Shaping a minibinder for an HTH-type transcriptional regulator

An aspartate lies among oily side chains on one helix of our target, an HTH-type transcriptional regulator from Alphaproteobacteria. What should a 91-residue helical minibinder offer such a surface?

Target sequence: MTLAKDKLDRFVDRMGLVAEADGLSRIAGRIMGLMVLEGGPLSFSEIAERLDISRASVSTNTRFLERIGVIERVTVKGSRQDHFQLAKAPYARLLEGSVARIKKAQGVVADAKAEVSPEDNERRQRLDELGAFYATLAETFEELVARFDDQR

Starting binder: MRPSSFAERLVRQFFRAYRRFRRLLRRFRRNGDDSAAASSAGMEVFFLIFLAAYAAFQNGDSAEEFVDMFDDFLDNDDDFDDIFDDDRRRR

Structure prediction before any mutation:
Amino acid sequence: MTLAKDKLDRFVDRMGLVAEADGLSRIAGRIMGLMVLEGGPLSFSEIAERLDISRASVSTNTRFLERIGVIERVTVKGSRQDHFQLAKAPYARLLEGSVARIKKAQGVVADAKAEVSPEDNERRQRLDELGAFYATLAETFEELVARFDDQR
Amino acid sequence: MRPSSFAERLVRQFFRAYRRFRRLLRRFRRNGDDSAAASSAGMEVFFLIFLAAYAAFQNGDSAEEFVDMFDDFLDNDDDFDDIFDDDRRRR
Repeated sequence: MTLAKDKLDRFVDRMGLVAEADGLSRIAGRIMGLMVLEGGPLSFSEIAERLDISRASVSTNTRFLERIGVIERVTVKGSRQDHFQLAKAPYARLLEGSVARIKKAQGVVADAKAEVSPEDNERRQRLDELGAFYATLAETFEELVARFDDQR
Repeated sequence: MRPSSFAERLVRQFFRAYRRFRRLLRRFRRNGDDSAAASSAGMEVFFLIFLAAYAAFQNGDSAEEFVDMFDDFLDNDDDFDDIFDDDRRRR
């Protein structure tokens, strides 16, 4: 890895902040950022030290990230600690959940539009913009997954 | 093949859309609209950012470019201040 240490630390911290703003654990976001940069395998102790967090926080957040398919636990020769690395296809589990939630959100937008007066152009425009964003989001997920599937 | 140029283009497009989304969410809150429709996209936005980073880092040449774009987006985005403000100023 060739990034400057301060740049790496800033990226990891900012991934945590964006994750927290978007409804995830800040620590989970920091682990995701660290794993994207490093790839792993990283030991349990390395994660705790690199992020200056408790072992309980590592345990809780790595279990969450394992469950959603972002990271996987691996054995490293010569070590007795659990090690973690990015899953081979982290997009697969994320896509399944995300597509379902985006489709549900599109339905909510459609229902909201049906209740808006035809003369309330400002509210209709805001709902149209939101629907367009969800469509863009869905298309972007699908493009990424298709790109990753070609690399298998 | 140049996977980094695809990832770079996708990231720029997405950050532009995310900025628009954050502004839209703020307008829904200020106008008393049904913000439930708007609030469900946050986690998917983060997952997309994560996947774009993942795509860039699979090609080592793209890693520094992605980090620079990510920093530039956060440093120059008025809507990012909203993320910090929501966390602290409500108290």

That aspartate is target D22. Every structure and outcome here is computed, so binding is predicted and never measured. Each step swaps binder residues in the incumbent, the best design so far, and is judged against it. The partners those residues touch belong to the target.

1. A41D/L48E puts acids where binder A41 touches target Y134 and L48 packs against L137, T140 and F141. Is it true that this binds more poorly? Prediction: yes, it does. The binder shifts, D41 finds no stable partner, and E48 turns to target S98 and R101. The new polar bonds probably cannot repay the lost hydrophobic packing.

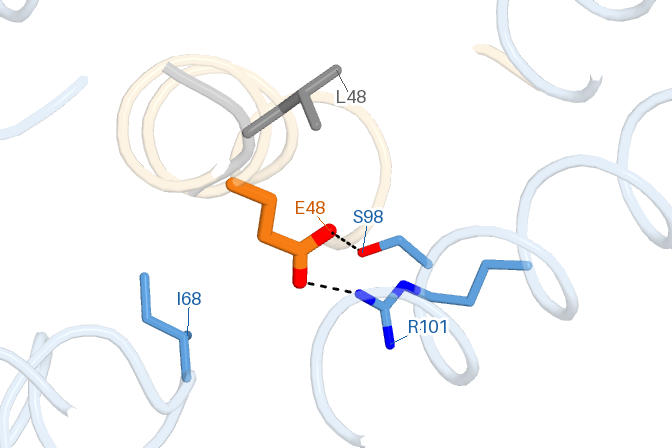
L48E near target I68, S98 and R101, with the old side chain gray, the new one orange and target residues blue. Each close-up shows one of several predicted models, with close polar atoms joined by dashes; the text counts only contacts that most of the models share.

2. F46R/F70E replaces two rings: binder F46 nestles among target M15, V18, A19, L24 and M32, and F70 against F11, R14, M15 and V18. How should we characterise the outcome? Prediction: greatly impaired binding. No reliable pose emerges, plausibly because charges are costly to bury on this largely oily patch.

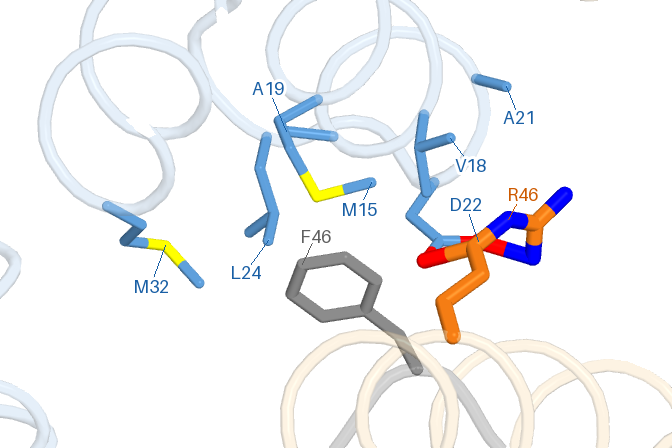
F46R with target M15, V18, A19, L24 and M32.

3. Take G42N/L51R/D71L. Binder G42 grazes target D22, L51 packs on Y91, L94 and F141, and D71 pairs with R10 and R14. Help, hindrance or neither? Prediction: a hindrance. In a shifted pose, N42 hydrogen-bonds to target Y134 and R51 to the G69 backbone, while L71 makes little contact. Losing both a hydrophobic anchor and salt bridges may explain it.

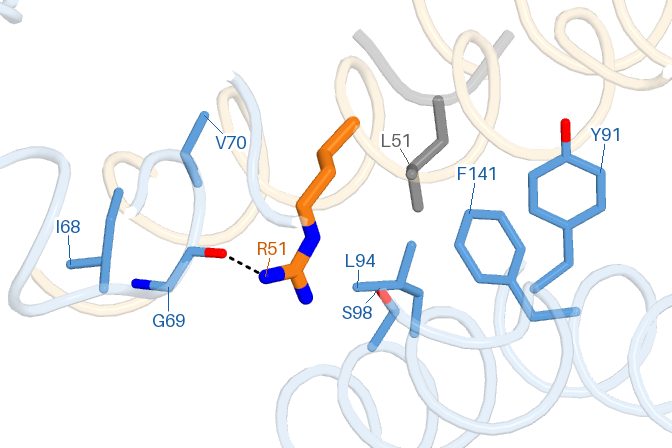
L51R with target G69, V70, Y91, L94 and F141.

4. In F21H/D33Q/M43S, binder F21 starts against target L130 and F133, D33 paired with R123 and R126, and M43 against L24 and R101. Any binding penalty? Prediction: none, and no bonus either. The pose moves, Q33 loses the salt bridges and S43 keeps target L24. H21 gains a hydrogen bond to target Y134, perhaps compensating.

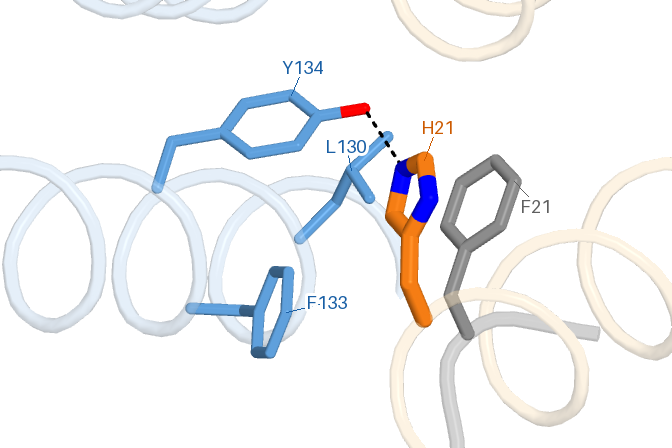
F21H with target L130, F133 and Y134.

5. D33L/I49E removes binder D33's salt bridges to target R123 and R126 and changes I49, which brushes M15 and V18. Is this the better binder? Prediction: no, worse. Neither newcomer makes much contact. Since step 4 tolerates losing those bridges, suspicion falls on an acid beside oily target V18, though neither swap is tested alone.

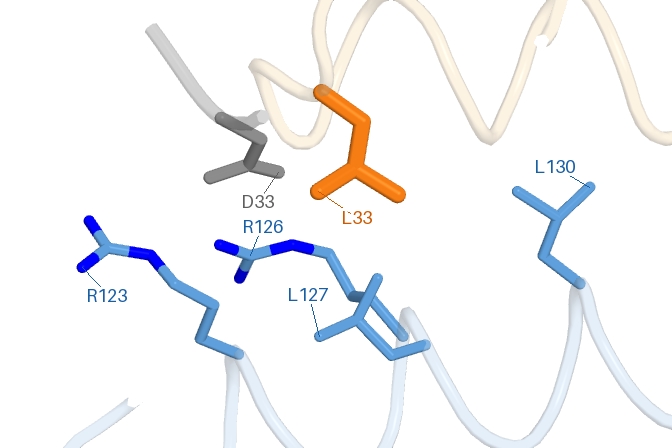
D33L with target R123, R126, L127 and L130.

6. F28W/M43D/V45W alters binder F28, lying on target R126 and L127, M43, on L24 and R101, and V45, on F133. Would a colleague be right to expect poorer binding? Prediction: yes. W28 adds target L130 and W45 reaches I102 and F141, but D43 scarcely meets L24. The binder shifts, perhaps pushed by the added bulk or by an acid near target D22.

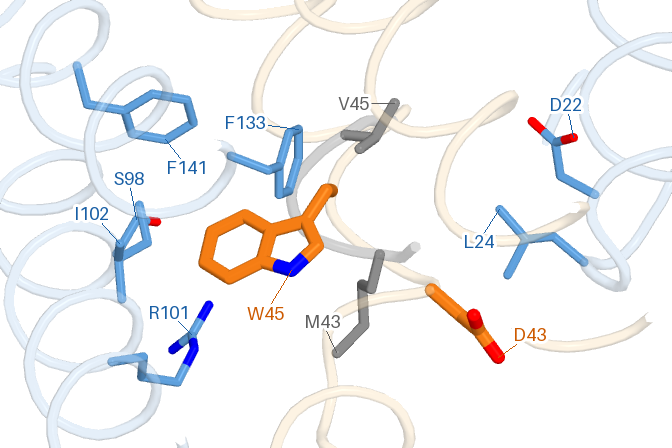
V45W and M43D with target D22, L24, I102, F133 and F141.

7. Consider M43S/A63K. Binder M43 touches target L24 and R101 and shares a backbone hydrogen bond with D22, while A63 has no steady partner. What becomes of binding? Prediction: it improves, and this becomes the incumbent. S43 keeps the backbone bond and L24, while K63 packs on target L37 and bonds to its backbone. Binder F21 also gains target T136 and L137. The added contacts may help, but the swaps share the credit.

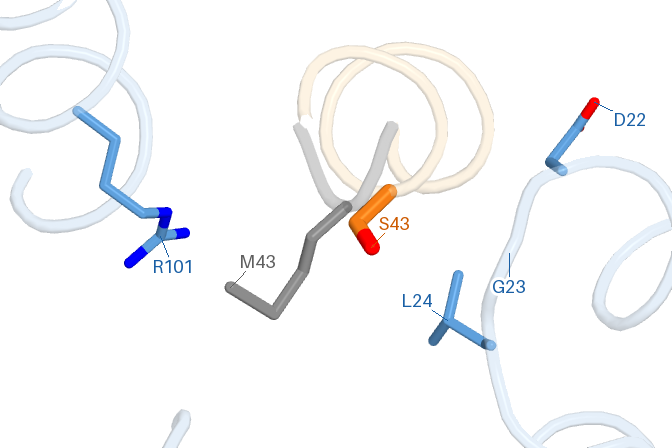
M43S with target D22, G23, L24 and R101.

8. F28N/E64K/D75K removes binder F28's ring from target E129, L130 and F133, and reverses the charges of E64, paired with K7, and D75, paired with R10 and R14. What is the verdict? Prediction: a major hindrance. The pose shifts, those salt bridges vanish, and N28 only skims target R126. Lysines facing a positive patch probably compound the lost packing.

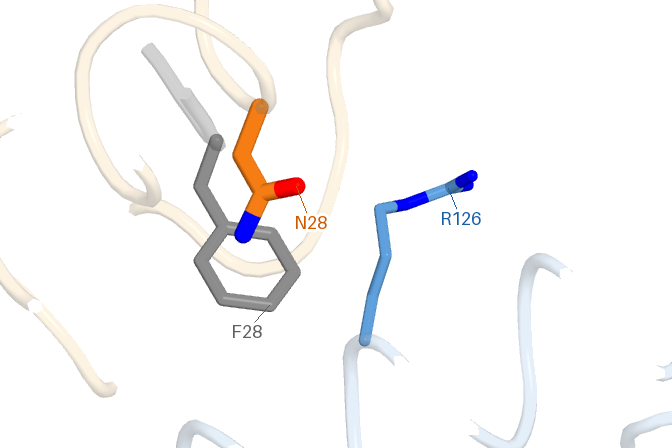
F28N with target R126.

9. A37M/D87A changes binder A37, whose backbone bonds to target Y134, and D87, which just brushes L17. Does binding pay a price? Prediction: no, nor does it gain. M37 keeps the bond and adds target V108, V109, A112 and L127, while A87 has no lasting contact. The contacts do not explain why the extra packing brings nothing.

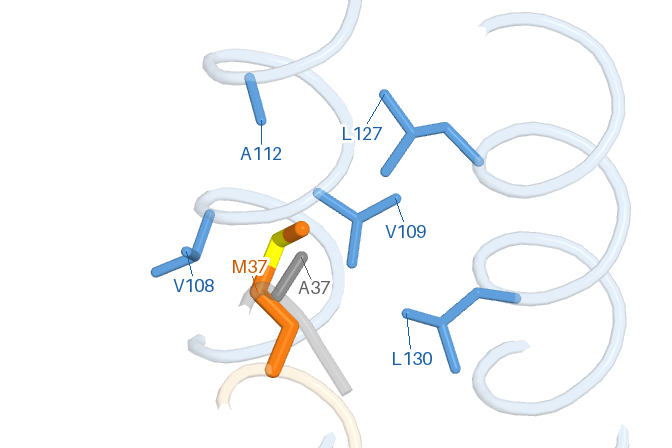
A37M with target V108, V109, A112 and L127.

10. With L48F/K63N, we change binder L48, resting on target F141, and K63, packed and hydrogen-bonded at L37. Is the variant better? Prediction: no, comparable. F48 spreads across target L137, T140, F141 and L144, while N63 keeps the packing but loses the bond. A gain and a loss may cancel.

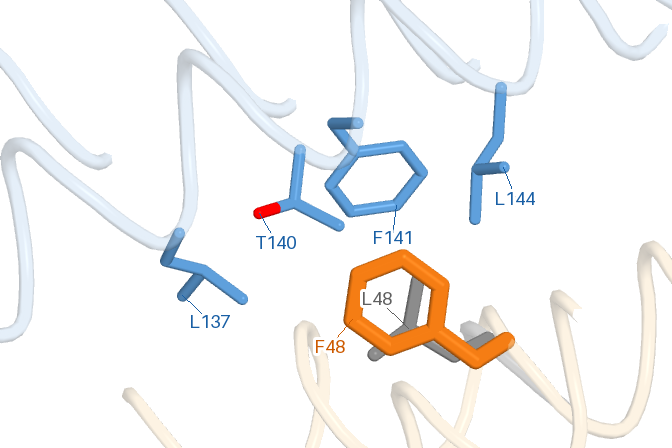
L48F with target L137, T140, F141 and L144.

11. F6Y/F21P replaces binder F6, grazing target R147 and Q151, and F21, spanning F133, T136, L137 and T140. Does it bind more poorly, as a colleague might suppose? Prediction: yes. Y6 bonds to target E143, but P21 retains only F133, and binder Y18 loses its bond to target D22. Proline covers less surface and probably strains the first helix.

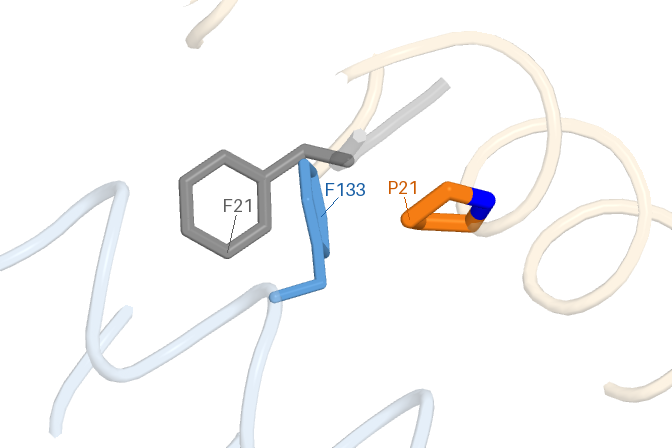
F21P with target F133.

12. L25I/A53G/F84L alters binder L25, barely on target F133, A53, on V36, and F84, on R14 and L17. How does binding fare? Prediction: it is impaired. I25 loses touch, G53 hardly reaches V36, and L84 keeps only R14. Thinner packing is a likely cause, and glycine may also loosen the second helix.

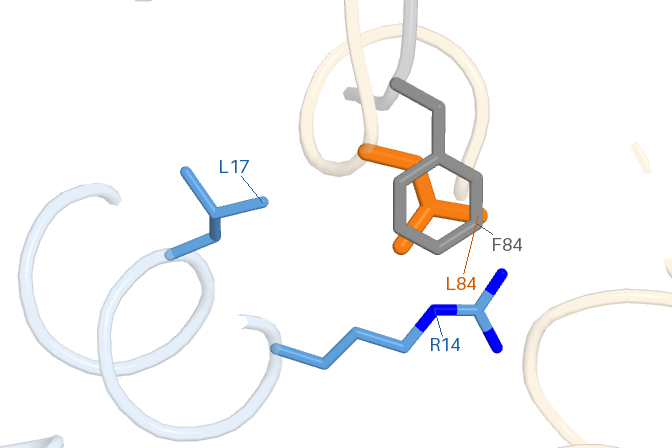
F84L with target R14 and L17.

13. In F6I/L25R/F70K, binder F6 and L25 begin with light contacts, near target R147 and F133 respectively, while F70 packs on F11, R14 and M15. Help, hindrance or neither? Prediction: a severe hindrance. The complex has no trustworthy pose. As in step 2, a charge replaces F70, suggesting that this ring matters, although other swaps accompany it both times.

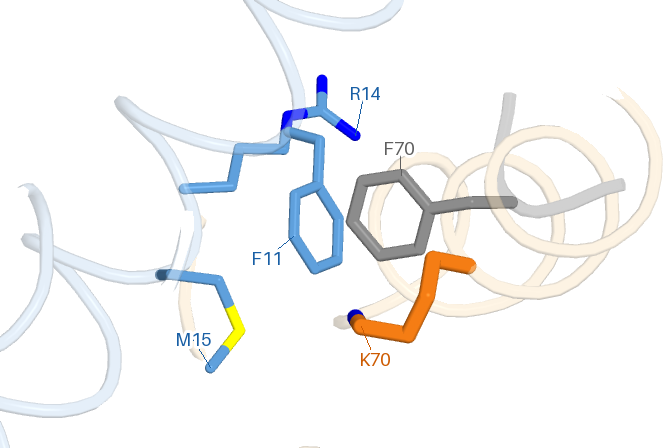
F70K with target F11, R14 and M15.

14. D68S/L74Q changes binder D68, paired with target K7, and L74, packed against R14 and V18. Is there a penalty? Prediction: yes, a large one. S68 barely reaches K7, Q74 loses V18, and binder Y18 lets go of target D22. The third helix seems to need its mix of acidic and oily side chains.

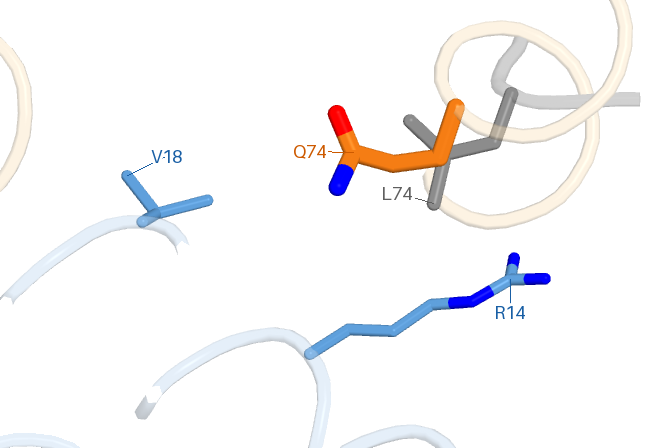
L74Q with target R14 and V18.

15. Consider R22F/D33Q/Y54L. Binder R22 pairs with target D22, D33 pairs with R126, and Y54 lies on L86, P90 and Y91, bonding to the K88 backbone. Is this the better binder? Prediction: yes, and it becomes the incumbent. F22 only grazes D22, Q33 rests on R126, and L54 packs on V36, P90 and Y91. Binder F14 also gains target Y91. A snugger hydrophobic fit may outweigh the lost polar bonds, though no swap is isolated.

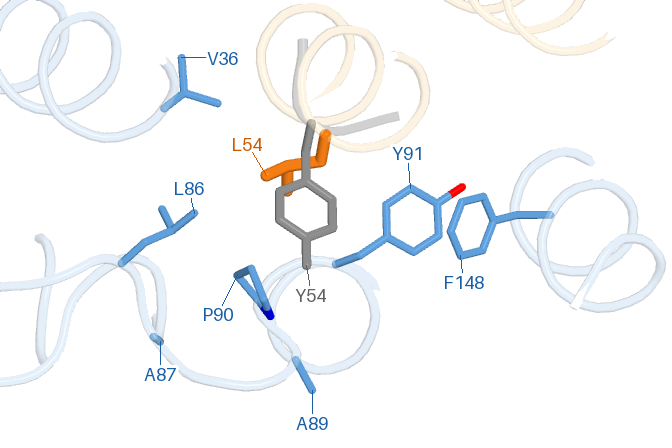
Y54L with target V36, L86, P90 and Y91.

16. F21H/F47M replaces binder F21, on target F133, T136, L137 and T140, and F47, among L24, M32, I68 and L94. Should we expect poorer binding? Prediction: yes. H21 bonds to target T140 but loses F133, and M47 trades the ring's partners for V70. With histidine tolerated in step 4, the vacated pocket is the likelier cause, though the incumbent has since changed.

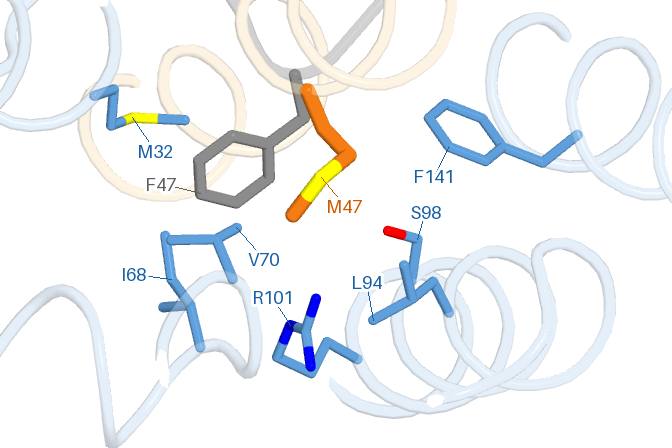
F47M with target M32, I68, V70 and L94.

17. L51I/D68Q changes binder L51, against target Y91, L94, L95 and F141, and D68, salt-bridged to K7. How would you describe the outcome? Prediction: impaired binding. I51 loses F141, and Q68 offers K7 only a neutral hydrogen bond. Exact shape, charge or both may matter here.

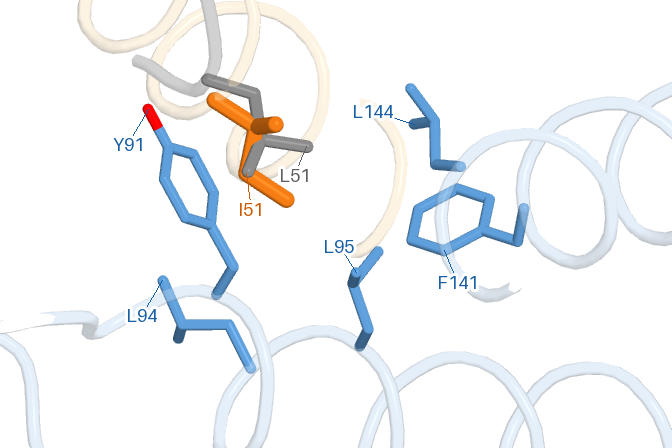
L51I with target Y91, L94, L95 and F141.

18. F21H/S40R/R88E alters binder F21, spanning target F133, T136, L137 and T140, S40, just touching Y134, and R88, which has no regular partner. Your verdict? Prediction: a great hindrance. H21 keeps only F133, R40 meets target A105, and E88 remains unengaged. Binder F14 loses target Y91 and L144. Since histidine has fared better before, crowding by R40 may contribute.

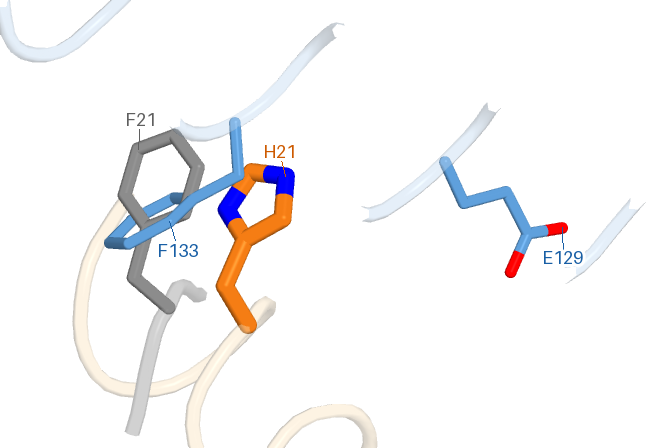
F21H with target E129 and F133.

The best design comes from step 15 and carries R22F/D33Q/M43S/Y54L/A63K. It is predicted to bind far better than the start, with a confidently modelled interface.

Final binder: MRPSSFAERLVRQFFRAYRRFFRLLRRFRRNGQDSAAASSAGSEVFFLIFLAALAAFQNGDSKEEFVDMFDDFLDNDDDFDDIFDDDRRRR

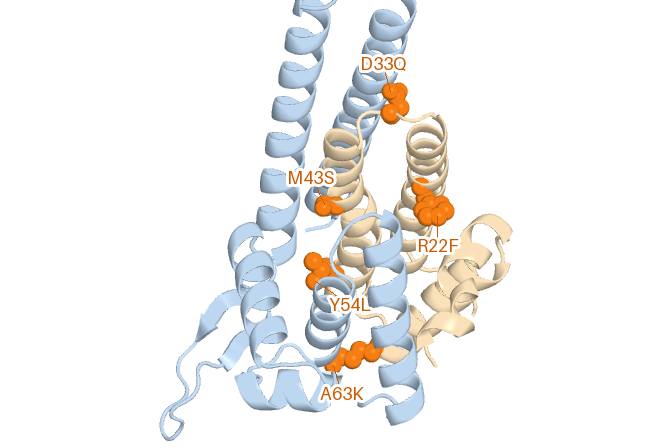
The final complex, with the target pale blue, the binder pale orange and side chains that differ from the start as orange spheres.

What, then, does this target want? Mostly reading from combined swaps, the predictions favor a hydrophobic second helix: binder F46 and F47 around target L24 and M32, F50 and L54 by V36, and L48 and L51 against F141. On the third helix, they favor oily F70 and L74 over target F11, M15 and V18, with acids at binder 64, 68, 71 and 75 facing target K7, R10 and R14. On the first, they favor rings at binder 21 and 28 along target F133. Target D22 keeps a hydrogen bond from binder Y18 but appears not to need its salt bridge. Serine suits binder 43, and lysine at 63 reaches target L37. The predictions discourage charges in the oily core, lysines facing the positive patch, proline or glycine within the contacting helices, and added bulk merely for the sake of more contact.